# Minibinder substitutions against a gamma-glutamylcyclotransferase family protein

A tryptophan in a loop is the most distinctive residue of this site, with several tyrosines and acidic side chains around it. The target is a gamma-glutamylcyclotransferase family protein from Flavobacteriaceae, possibly one domain of it, and the binder is an 80-residue minibinder. All structures and outcomes here are computed from models of the interface, and none is measured.

Target sequence: MLMLDYLFVYGTLLKNFDSYMSKFLEKNAEFVSEGYFYGKLYEVSWYPGAVLSTNETEKVYGHIFKIKNEAKTFKILDDYEGIVETAEHPNEYTRVLIDAFLSNNTTIKSWVYVYNFKTTNLKRILSGNYLKQ

Starting binder: MRVVRIYANFNFGVENQARDMKGVLKARFPDVPIEVDVEGDEIVVRRGGVEVEVAPPRKYSFKRAVAYVIDILEEDLASQ

The predicted pose of the binder on its target:
Amino acid sequence: MLMLDYLFVYGTLLKNFDSYMSKFLEKNAEFVSEGYFYGKLYEVSWYPGAVLSTNETEKVYGHIFKIKNEAKTFKILDDYEGIVETAEHPNEYTRVLIDAFLSNNTTIKSWVYVYNFKTTNLKRILSGNYLKQ
Amino acid sequence: MRVVRIYANFNFGVENQARDMKGVLKARFPDVPIEVDVEGDEIVVRRGGVEVEVAPPRKYSFKRAVAYVIDILEEDLASQ
Repeated sequence: MLMLDYLFVYGTLLKNFDSYMSKFLEKNAEFVSEGYFYGKLYEVSWYPGAVLSTNETEKVYGHIFKIKNEAKTFKILDDYEGIVETAEHPNEYTRVLIDAFLSNNTTIKSWVYVYNFKTTNLKRILSGNYLKQ
Repeated sequence: MRVVRIYANFNFGVENQARDMKGVLKARFPDVPIEVDVEGDEIVVRRGGVEVEVAPPRKYSFKRAVAYVIDILEEDLASQ
């Protein structure tokens, strides 16, 4: 079964960042759980970026939300993340489905924005947790 | 100081973008007198005196546009 309305958030959209976009998420989504997915977290700029990993010791921590009004809400979130349909260059992030591991030891399919450029020159956030640095 | 102009072509609006950009810049440069204003569909960032206006490519995401402004401000501060 394809679950199209869950979003894993690990960066600037989390509520600890008092911004319009953080409040937008708060108003258009319901918090489900803290959790993680298998990935590596990097410092891109004032914002982080995660890539997927098959190494189960590599985890990115964050929050899972159930998105309200999915089509409208994701359009605004995609715009914030720079996903442009007609871009002449690859987008900085792509939105993909991953297995999110919830705090109650269950797994759910969730959307996540993953970084789409090279990470070789980026600083690794070894904790995998942007908020607890 | 350089004047940085950002064309605000994002679905959540220029005023909201300016507010979020100001928040990021204030947190990153707490001791710098940074002004963020909206002029039409553009966000204008100033630090003291008058500098040349610079606009990033329109293809930038909001997050990337803010990163561009940060880079310019860091270069400006480093040259003092």

At the start, the binder's Val24, Lys63, Val66 and Ile70 rest against that tryptophan, the target's Trp46. The binder's Phe12, Asn16, Arg19 and Asp20 meet the target's Tyr20. Each trial makes substitutions in the baseline, the best binder so far, and is compared with it.

## Trial 1: p.Lys59Gly

Once p.Lys59Gly is introduced, the predicted interaction with the target strengthens. Lys59, in a binder loop, lies against the target's His89, which glycine only grazes. Elsewhere, the binder's Arg64 reaches the target's Phe117, while its Asp20 loses a hydrogen bond to the backbone of target Met21. A more flexible loop may let the adjoining helix settle differently. Gly59 enters the baseline.

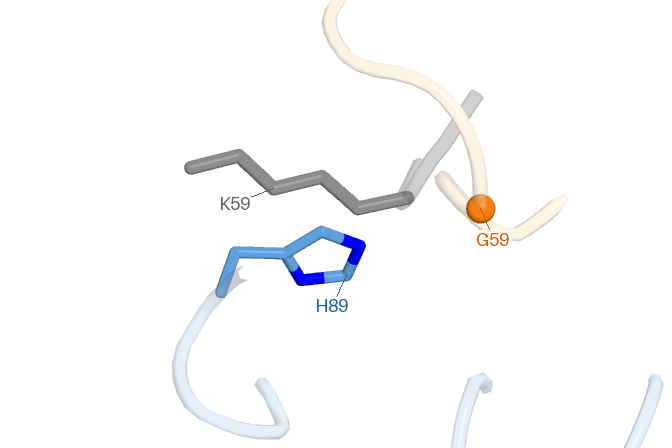
The p.Lys59Gly substitution beside target His89, with the old side chain gray, the new one orange and target residues blue. Dashes in these pictures mark polar contacts in a single prediction; the description keeps to bonds found in a majority of the models.

## Trial 2: p.Asp20Ala/p.Tyr60Arg

The binder is changed by p.Asp20Ala/p.Tyr60Arg, and a large impairment of predicted binding follows. Asp20, on the binder's first helix, touches the target's Ser19 and accepts a hydrogen bond from the backbone of target Tyr20. Alanine cannot make that bond. Binder loop position 60 only brushes target His89 with either side chain. The lost bond is a plausible cause, but the substitutions are not separated.

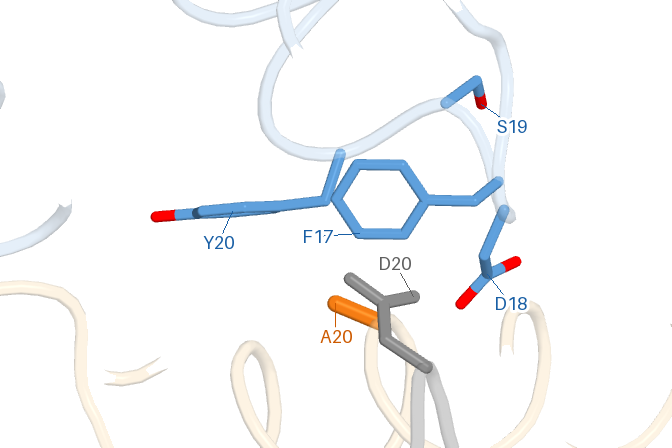
Close-up of p.Asp20Ala with target Phe17, Asp18, Ser19 and Tyr20.

## Trial 3: p.Asp20Phe/p.Tyr60Asn

Per the model, p.Asp20Phe/p.Tyr60Asn probably lowers affinity sharply. Phenylalanine gives up the backbone hydrogen bond and lies against the target's Met21, Trp46 and Tyr80, while the binder's Phe62 loses Trp46. Asn60 remains marginal to target His89. The new ring may displace existing packing more than add to it.

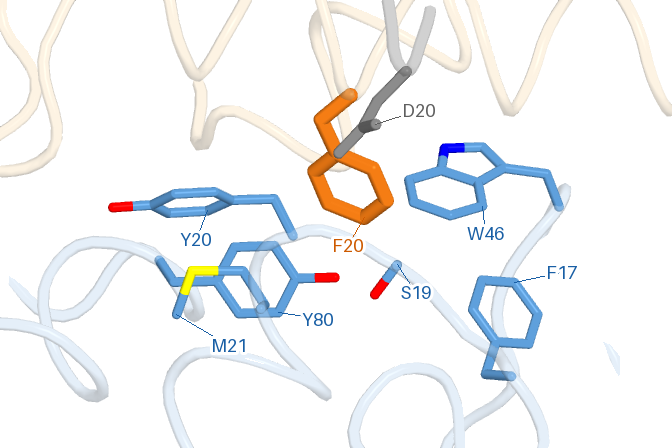
Close-up of p.Asp20Phe with target Ser19, Tyr20, Met21, Trp46 and Tyr80.

## Trial 4: p.Arg64Asn

The binder is altered by p.Arg64Asn, which loosens its predicted grip. Arg64, on the second helix, lies along the target's Glu92 and Phe117. Asparagine hydrogen-bonds to target Tyr47 and Glu92 but no longer reaches Phe117. The new bonds apparently do not replace a long, positive side chain beside an acid.

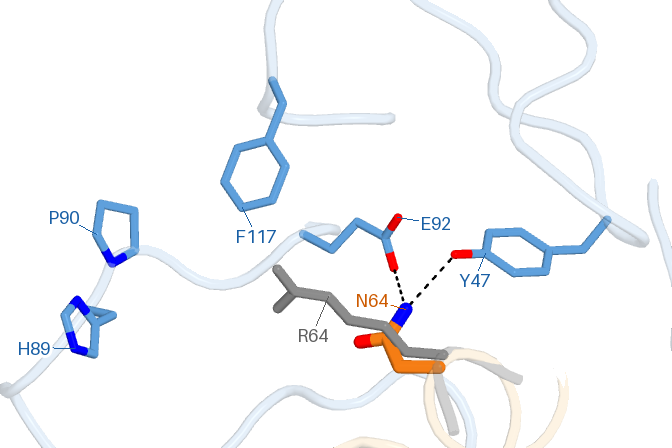
Close-up of p.Arg64Asn with target Tyr47, Glu92 and Phe117.

## Trial 5: p.Val24Ala/p.Lys63Glu/p.Ala67Val

Once p.Val24Ala/p.Lys63Glu/p.Ala67Val is introduced, the modelled interaction weakens. On the binder's second helix, Lys63 forms a salt bridge with target Glu81 and a backbone hydrogen bond to target Trp46. Glutamate loses both and puts like charges together, though it bonds to target Thr12. Val67 gains contact with target Tyr47, but binder positions 24, 62 and 70 all leave Trp46. Both charge reversal and lost packing could contribute.

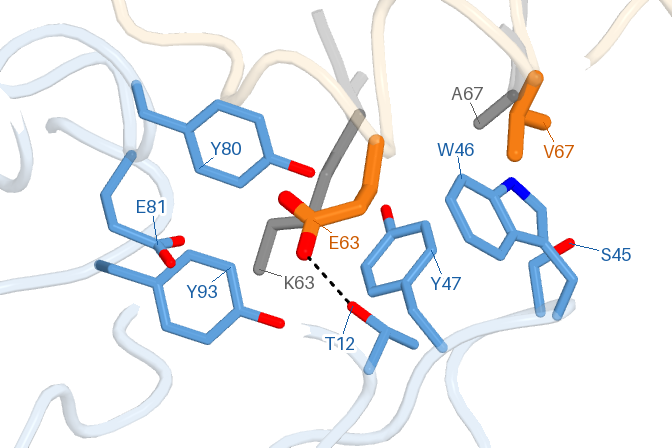
Close-up of p.Lys63Glu/p.Ala67Val with target Thr12, Trp46, Tyr47 and Glu81.

## Trial 6: p.Arg58Lys/p.Lys63Arg/p.Val66Ala

The binder is changed by p.Arg58Lys/p.Lys63Arg/p.Val66Ala, and predicted binding is impaired. Arg63 keeps the lysine's interactions and also reaches target Tyr93. In the binder loop, Lys58 gains a backbone hydrogen bond to target His89. Ala66 still touches target Trp46, perhaps covering less of it than valine. The contacts give no clear explanation for the loss.

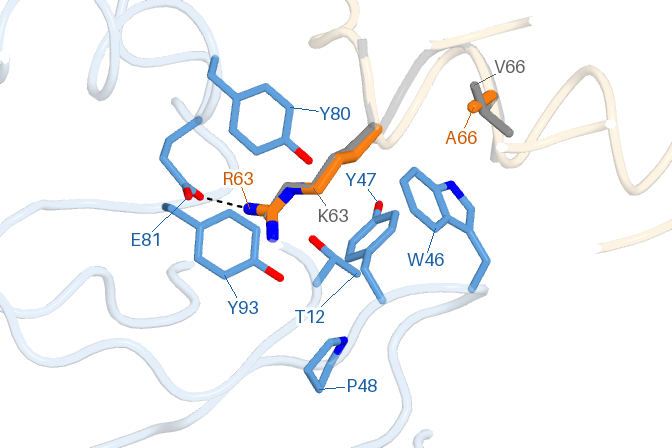
Close-up of p.Lys63Arg/p.Val66Ala with target Trp46, Tyr47, Glu81 and Tyr93.

## Trial 7: p.Asp20Glu/p.Val24Thr

Per the model, p.Asp20Glu/p.Val24Thr probably lowers affinity. Both first-helix positions keep their partners: Glu20 touches target Ser19 and bonds to the backbone of target Tyr20, and Thr24 rests on target Trp46. The contacts do not explain the result, though a longer acid or a hydroxyl beside the indole ring may fit less well.

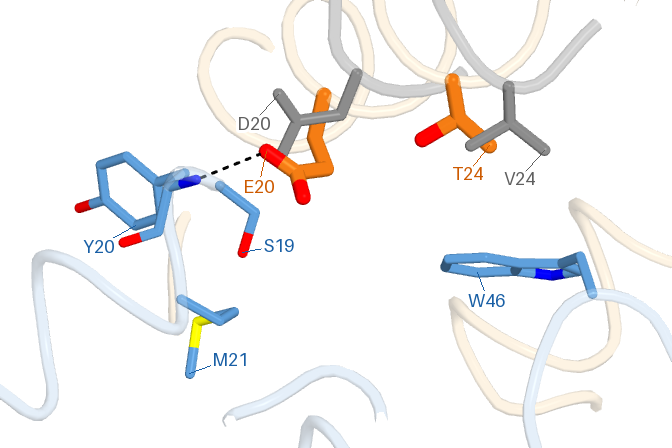
Close-up of p.Asp20Glu/p.Val24Thr with target Ser19, Tyr20 and Trp46.

## Trial 8: p.Gly59Thr/p.Arg64Val/p.Ala67Leu

The binder is altered by p.Gly59Thr/p.Arg64Val/p.Ala67Leu, and its predicted grip is greatly loosened. The model cannot place this binder reliably, so new contacts are unknown. Valine removes the arginine that meets target Glu92 and Phe117, and leucine adds bulk where Ala67 skims target Ser45, Trp46 and Tyr47. Either could matter, as could the loss of the loop glycine.

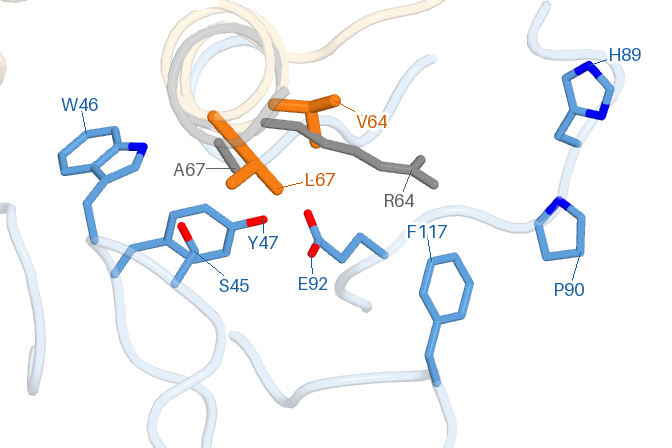
Close-up of p.Arg64Val/p.Ala67Leu with target Ser45, Trp46, Tyr47, Glu92 and Phe117.

## Trial 9: p.Tyr60Thr/p.Phe62Trp/p.Val66Glu

Once p.Tyr60Thr/p.Phe62Trp/p.Val66Glu is introduced, the computed interaction weakens greatly. Phe62, on the second helix, touches target Trp46, whereas tryptophan meets target Tyr80 instead. Glu66 sets a charge against Trp46, the binder's Lys63 stops resting on that ring, and Thr60 has no lasting target contact. Disturbed packing around Trp46 is a likely contributor.

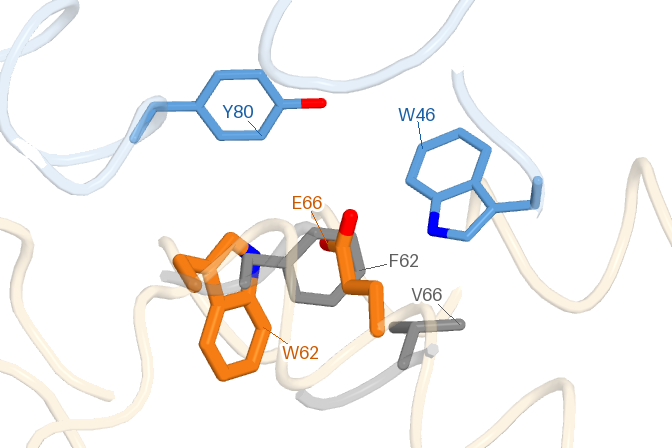
Close-up of p.Phe62Trp/p.Val66Glu with target Trp46 and Tyr80.

## Trial 10: p.Asn16Pro/p.Glu53Arg/p.Val66Thr

The binder is changed by p.Asn16Pro/p.Glu53Arg/p.Val66Thr, and predicted binding is enhanced. Pro16 in the first helix keeps contact with target Tyr20, and Thr66, similar in shape to valine, stays on target Trp46. Position 53, on a strand, lies outside the interface.

The clearest changes are indirect. The binder's Arg64 trades target Phe117 for a hydrogen bond to Tyr47 and a salt bridge with Glu92, and its Phe12 moves from target Tyr80 to Ile76. No single substitution can be credited, and all three enter the baseline.

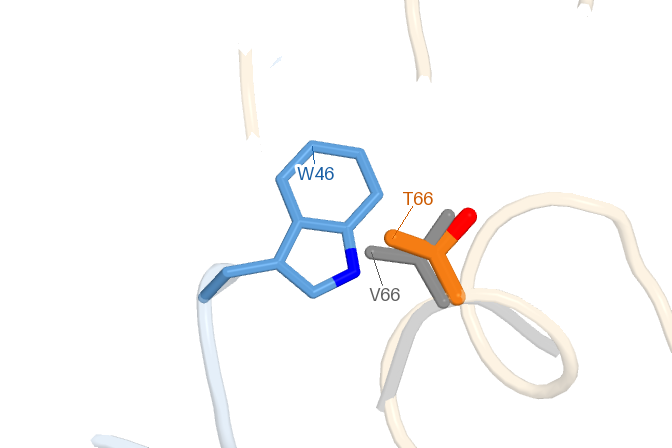
Close-up of p.Val66Thr with target Trp46.

## Trial 11: p.Tyr60Lys/p.Ala67Val

Per the model, p.Tyr60Lys/p.Ala67Val probably lowers affinity by a wide margin. Tyr60 now lies against target His89, a contact lysine loses, and Val67 grazes only target Ser45. The binder shifts, and target Trp46 loses both its contact with binder Phe62 and its hydrogen bond with the binder's Lys63 backbone. Branching at position 67 may push the helix away, though the loop change could also be responsible.

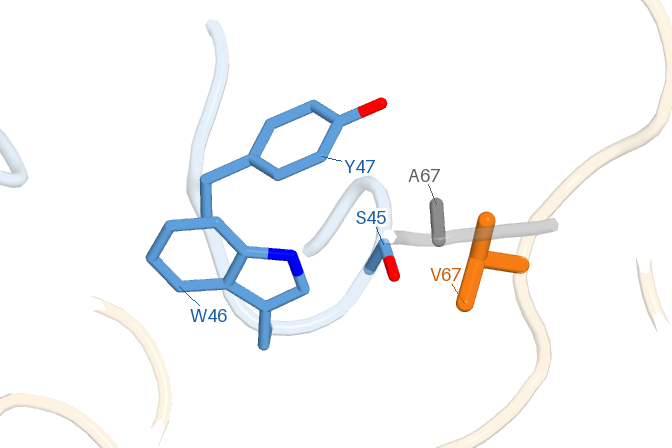
Close-up of p.Ala67Val with target Ser45, Trp46 and Tyr47.

## Trial 12: p.Arg64Tyr/p.Thr66Val/p.Ile70Tyr

The binder is altered by p.Arg64Tyr/p.Thr66Val/p.Ile70Tyr, and its modelled grip is much looser. Tyr64 keeps neither of arginine's bonds to target Tyr47 and Glu92. Val66 stays on target Trp46, but binder positions 62 and 70 lose it. The two large rings appear to suit this face of the second helix poorly.

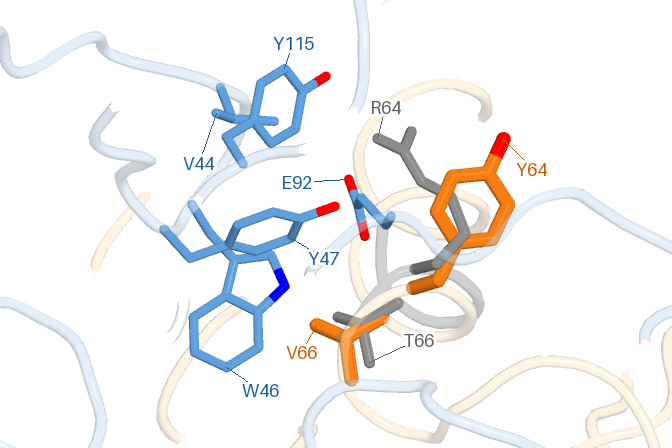
Close-up of p.Arg64Tyr/p.Thr66Val with target Trp46, Tyr47 and Glu92.

## Trial 13: p.Arg64Lys

Once p.Arg64Lys is introduced, the predicted interaction weakens. Lysine keeps the salt bridge with target Glu92 but loses the hydrogen bond to target Tyr47. Asparagine in trial 4 offers hydrogen bonds without charge, so together the results suggest that arginine's broad, charged tip is useful because it supplies both.

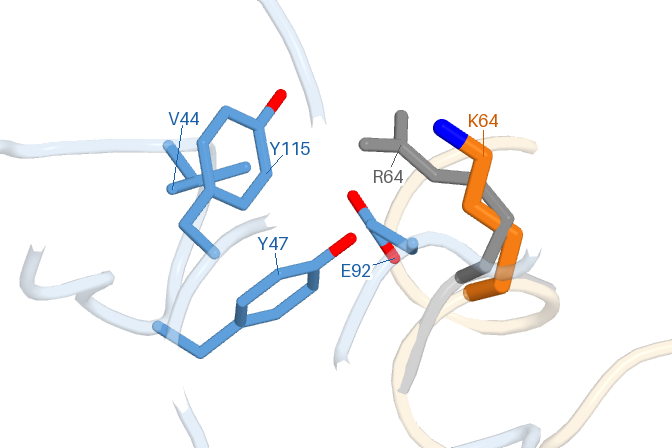
Close-up of p.Arg64Lys with target Tyr47 and Glu92.

## Trial 14: p.Asn11Leu

The binder is changed by p.Asn11Leu, with essentially no net effect on predicted binding. Asn11, in a binder loop, hydrogen-bonds to target Asp79. Leucine loses the bond but lies against Asp79 and the neighboring Tyr80, a trade that seems roughly even. The baseline keeps asparagine.

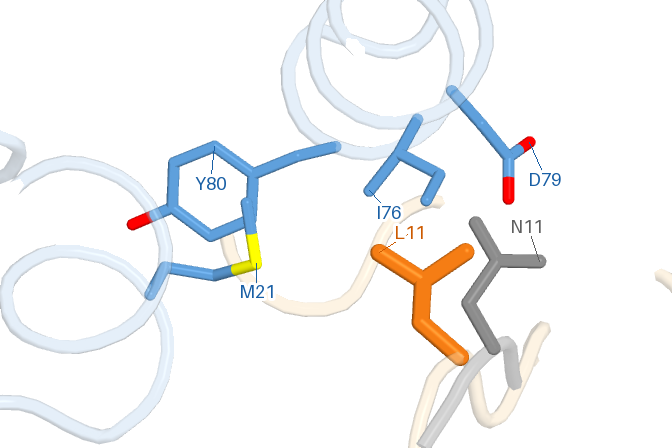
Close-up of p.Asn11Leu with target Asp79 and Tyr80.

## Trial 15: p.Asn9Leu/p.Asp20Ala/p.Tyr60Trp

Per the model, p.Asn9Leu/p.Asp20Ala/p.Tyr60Trp probably lowers affinity. In the binder's loops, Leu9 gains contact with target Asp79 and Trp60 adds a hydrogen bond to target His89. However, Ala20 cannot bond to the backbone of target Tyr20, and the binder's Arg64 loses its bonds to target Tyr47 and Glu92. These losses seem to outweigh the gains.

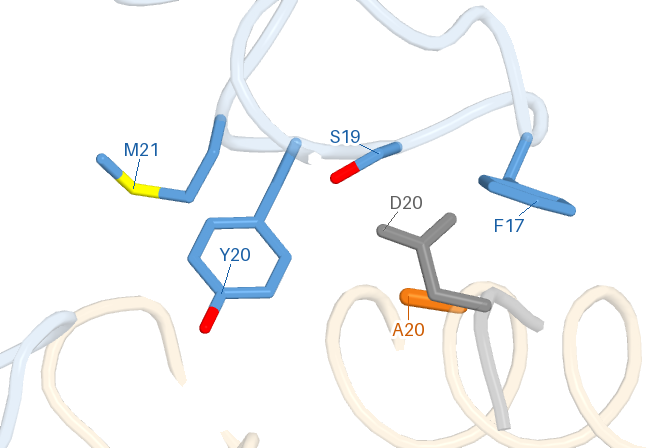
Close-up of p.Asp20Ala with target Ser19, Tyr20 and Met21.

## Trial 16: p.Phe10Leu/p.Gly59Lys

The binder is altered by p.Phe10Leu/p.Gly59Lys, which tightens its predicted grip. Neither new loop residue holds a lasting contact with the target. The binder's Asn9 gains a hydrogen bond to the backbone of target Asp79, while its Asn11 stops resting on that residue, so the effect may come from loop rearrangement. Both substitutions enter the baseline. Lys59 is thereby restored, so the glycine from trial 1 is not essential in this background.

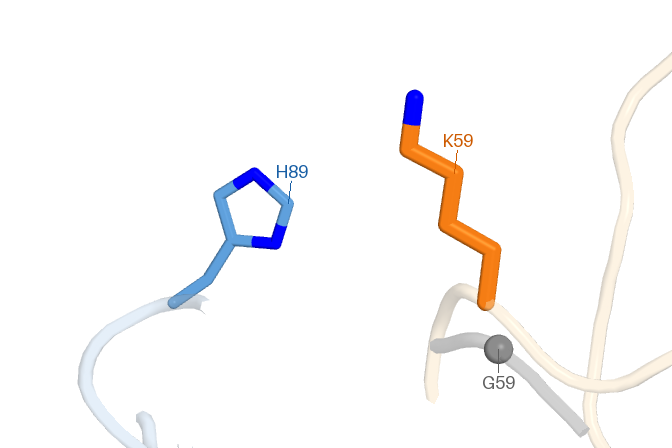
Close-up of p.Gly59Lys with target His89.

## Trial 17: p.Asn9Arg

Once p.Asn9Arg is introduced, the modelled interaction weakens markedly. Asn9 hydrogen-bonds to both the backbone and side chain of target Asp79. Arginine replaces these bonds with a salt bridge and touches target Val84, but the binder's Arg58 loses its own salt bridge to Asp79. The two arginines may compete for the same acid.

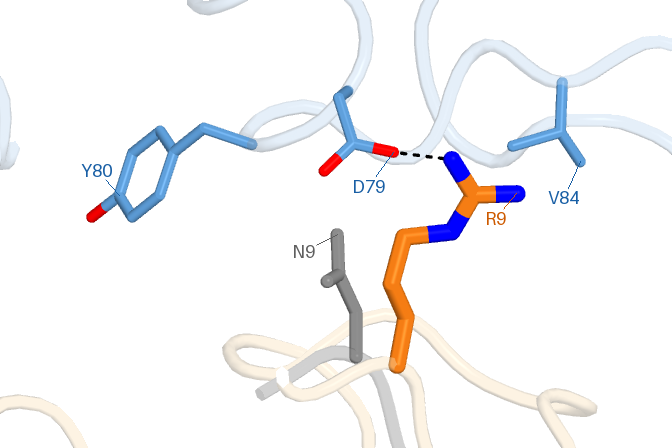
Close-up of p.Asn9Arg with target Asp79, Tyr80 and Val84.

## Trial 18: p.Asp20Glu/p.Phe62His

The binder is changed by p.Asp20Glu/p.Phe62His, and computed binding is impaired. Glu20 still touches target Ser19 and Tyr20, but this time lacks the backbone hydrogen bond. Phe62 spans target Tyr20 and Trp46, whereas the smaller, more polar histidine reaches only Tyr20. Either loss could account for the result.

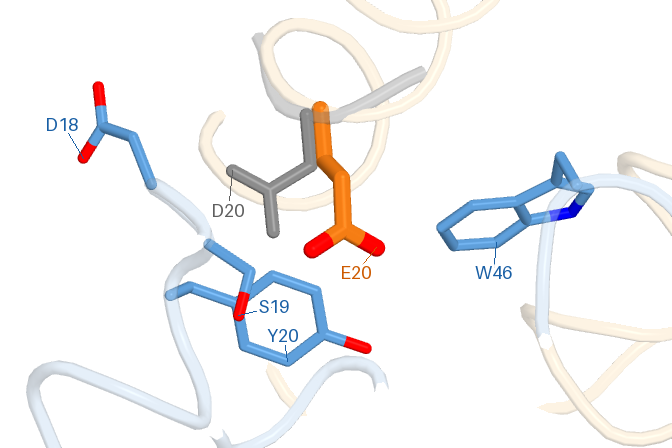
Close-up of p.Asp20Glu with target Ser19, Tyr20 and Trp46.

## The resulting design

The best design is that of trial 16, which differs from the start by p.Phe10Leu/p.Asn16Pro/p.Glu53Arg/p.Val66Thr. Its predicted binding is far better than the starting binder's, and its interface is modelled with confidence.

Final binder: MRVVRIYANLNFGVEPQARDMKGVLKARFPDVPIEVDVEGDEIVVRRGGVEVRVAPPRKYSFKRATAYVIDILEEDLASQ

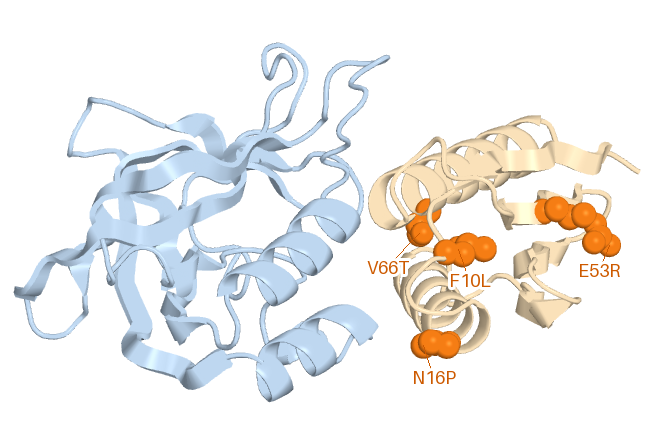
The final complex, with the target pale blue, the binder pale orange and side chains that differ from the start as orange spheres.

## What the target wants from a binder

The predictions favor snug, uncharged packing around the target's Trp46, supplied by the binder's Val24, Phe62, Thr66 and Ile70. The binder's Lys63 adds its aliphatic stem, a backbone hydrogen bond to Trp46 and a salt bridge with target Glu81. At the target's Tyr20, they favor aromatic contact from binder Phe12 and Phe62, with a short acid at binder position 20 bonding to the backbone.

Single substitutions give the firmest guidance. Binder position 64 is best served by arginine, which engages both target Tyr47 and Glu92. Position 9 prefers asparagine to arginine, leaving target Asp79 free to pair with binder Arg58. Position 11 accepts asparagine or leucine.

The predictions disfavor an acid at binder position 63 or 66, bulkier residues at 62, 67 or 70, and replacement of Asp20 or Tyr60, although all of these changes come in combination with others. New contacts deserve caution when they displace existing ones, and the modelled gains here appear to come mostly from better placement of side chains the binder already has.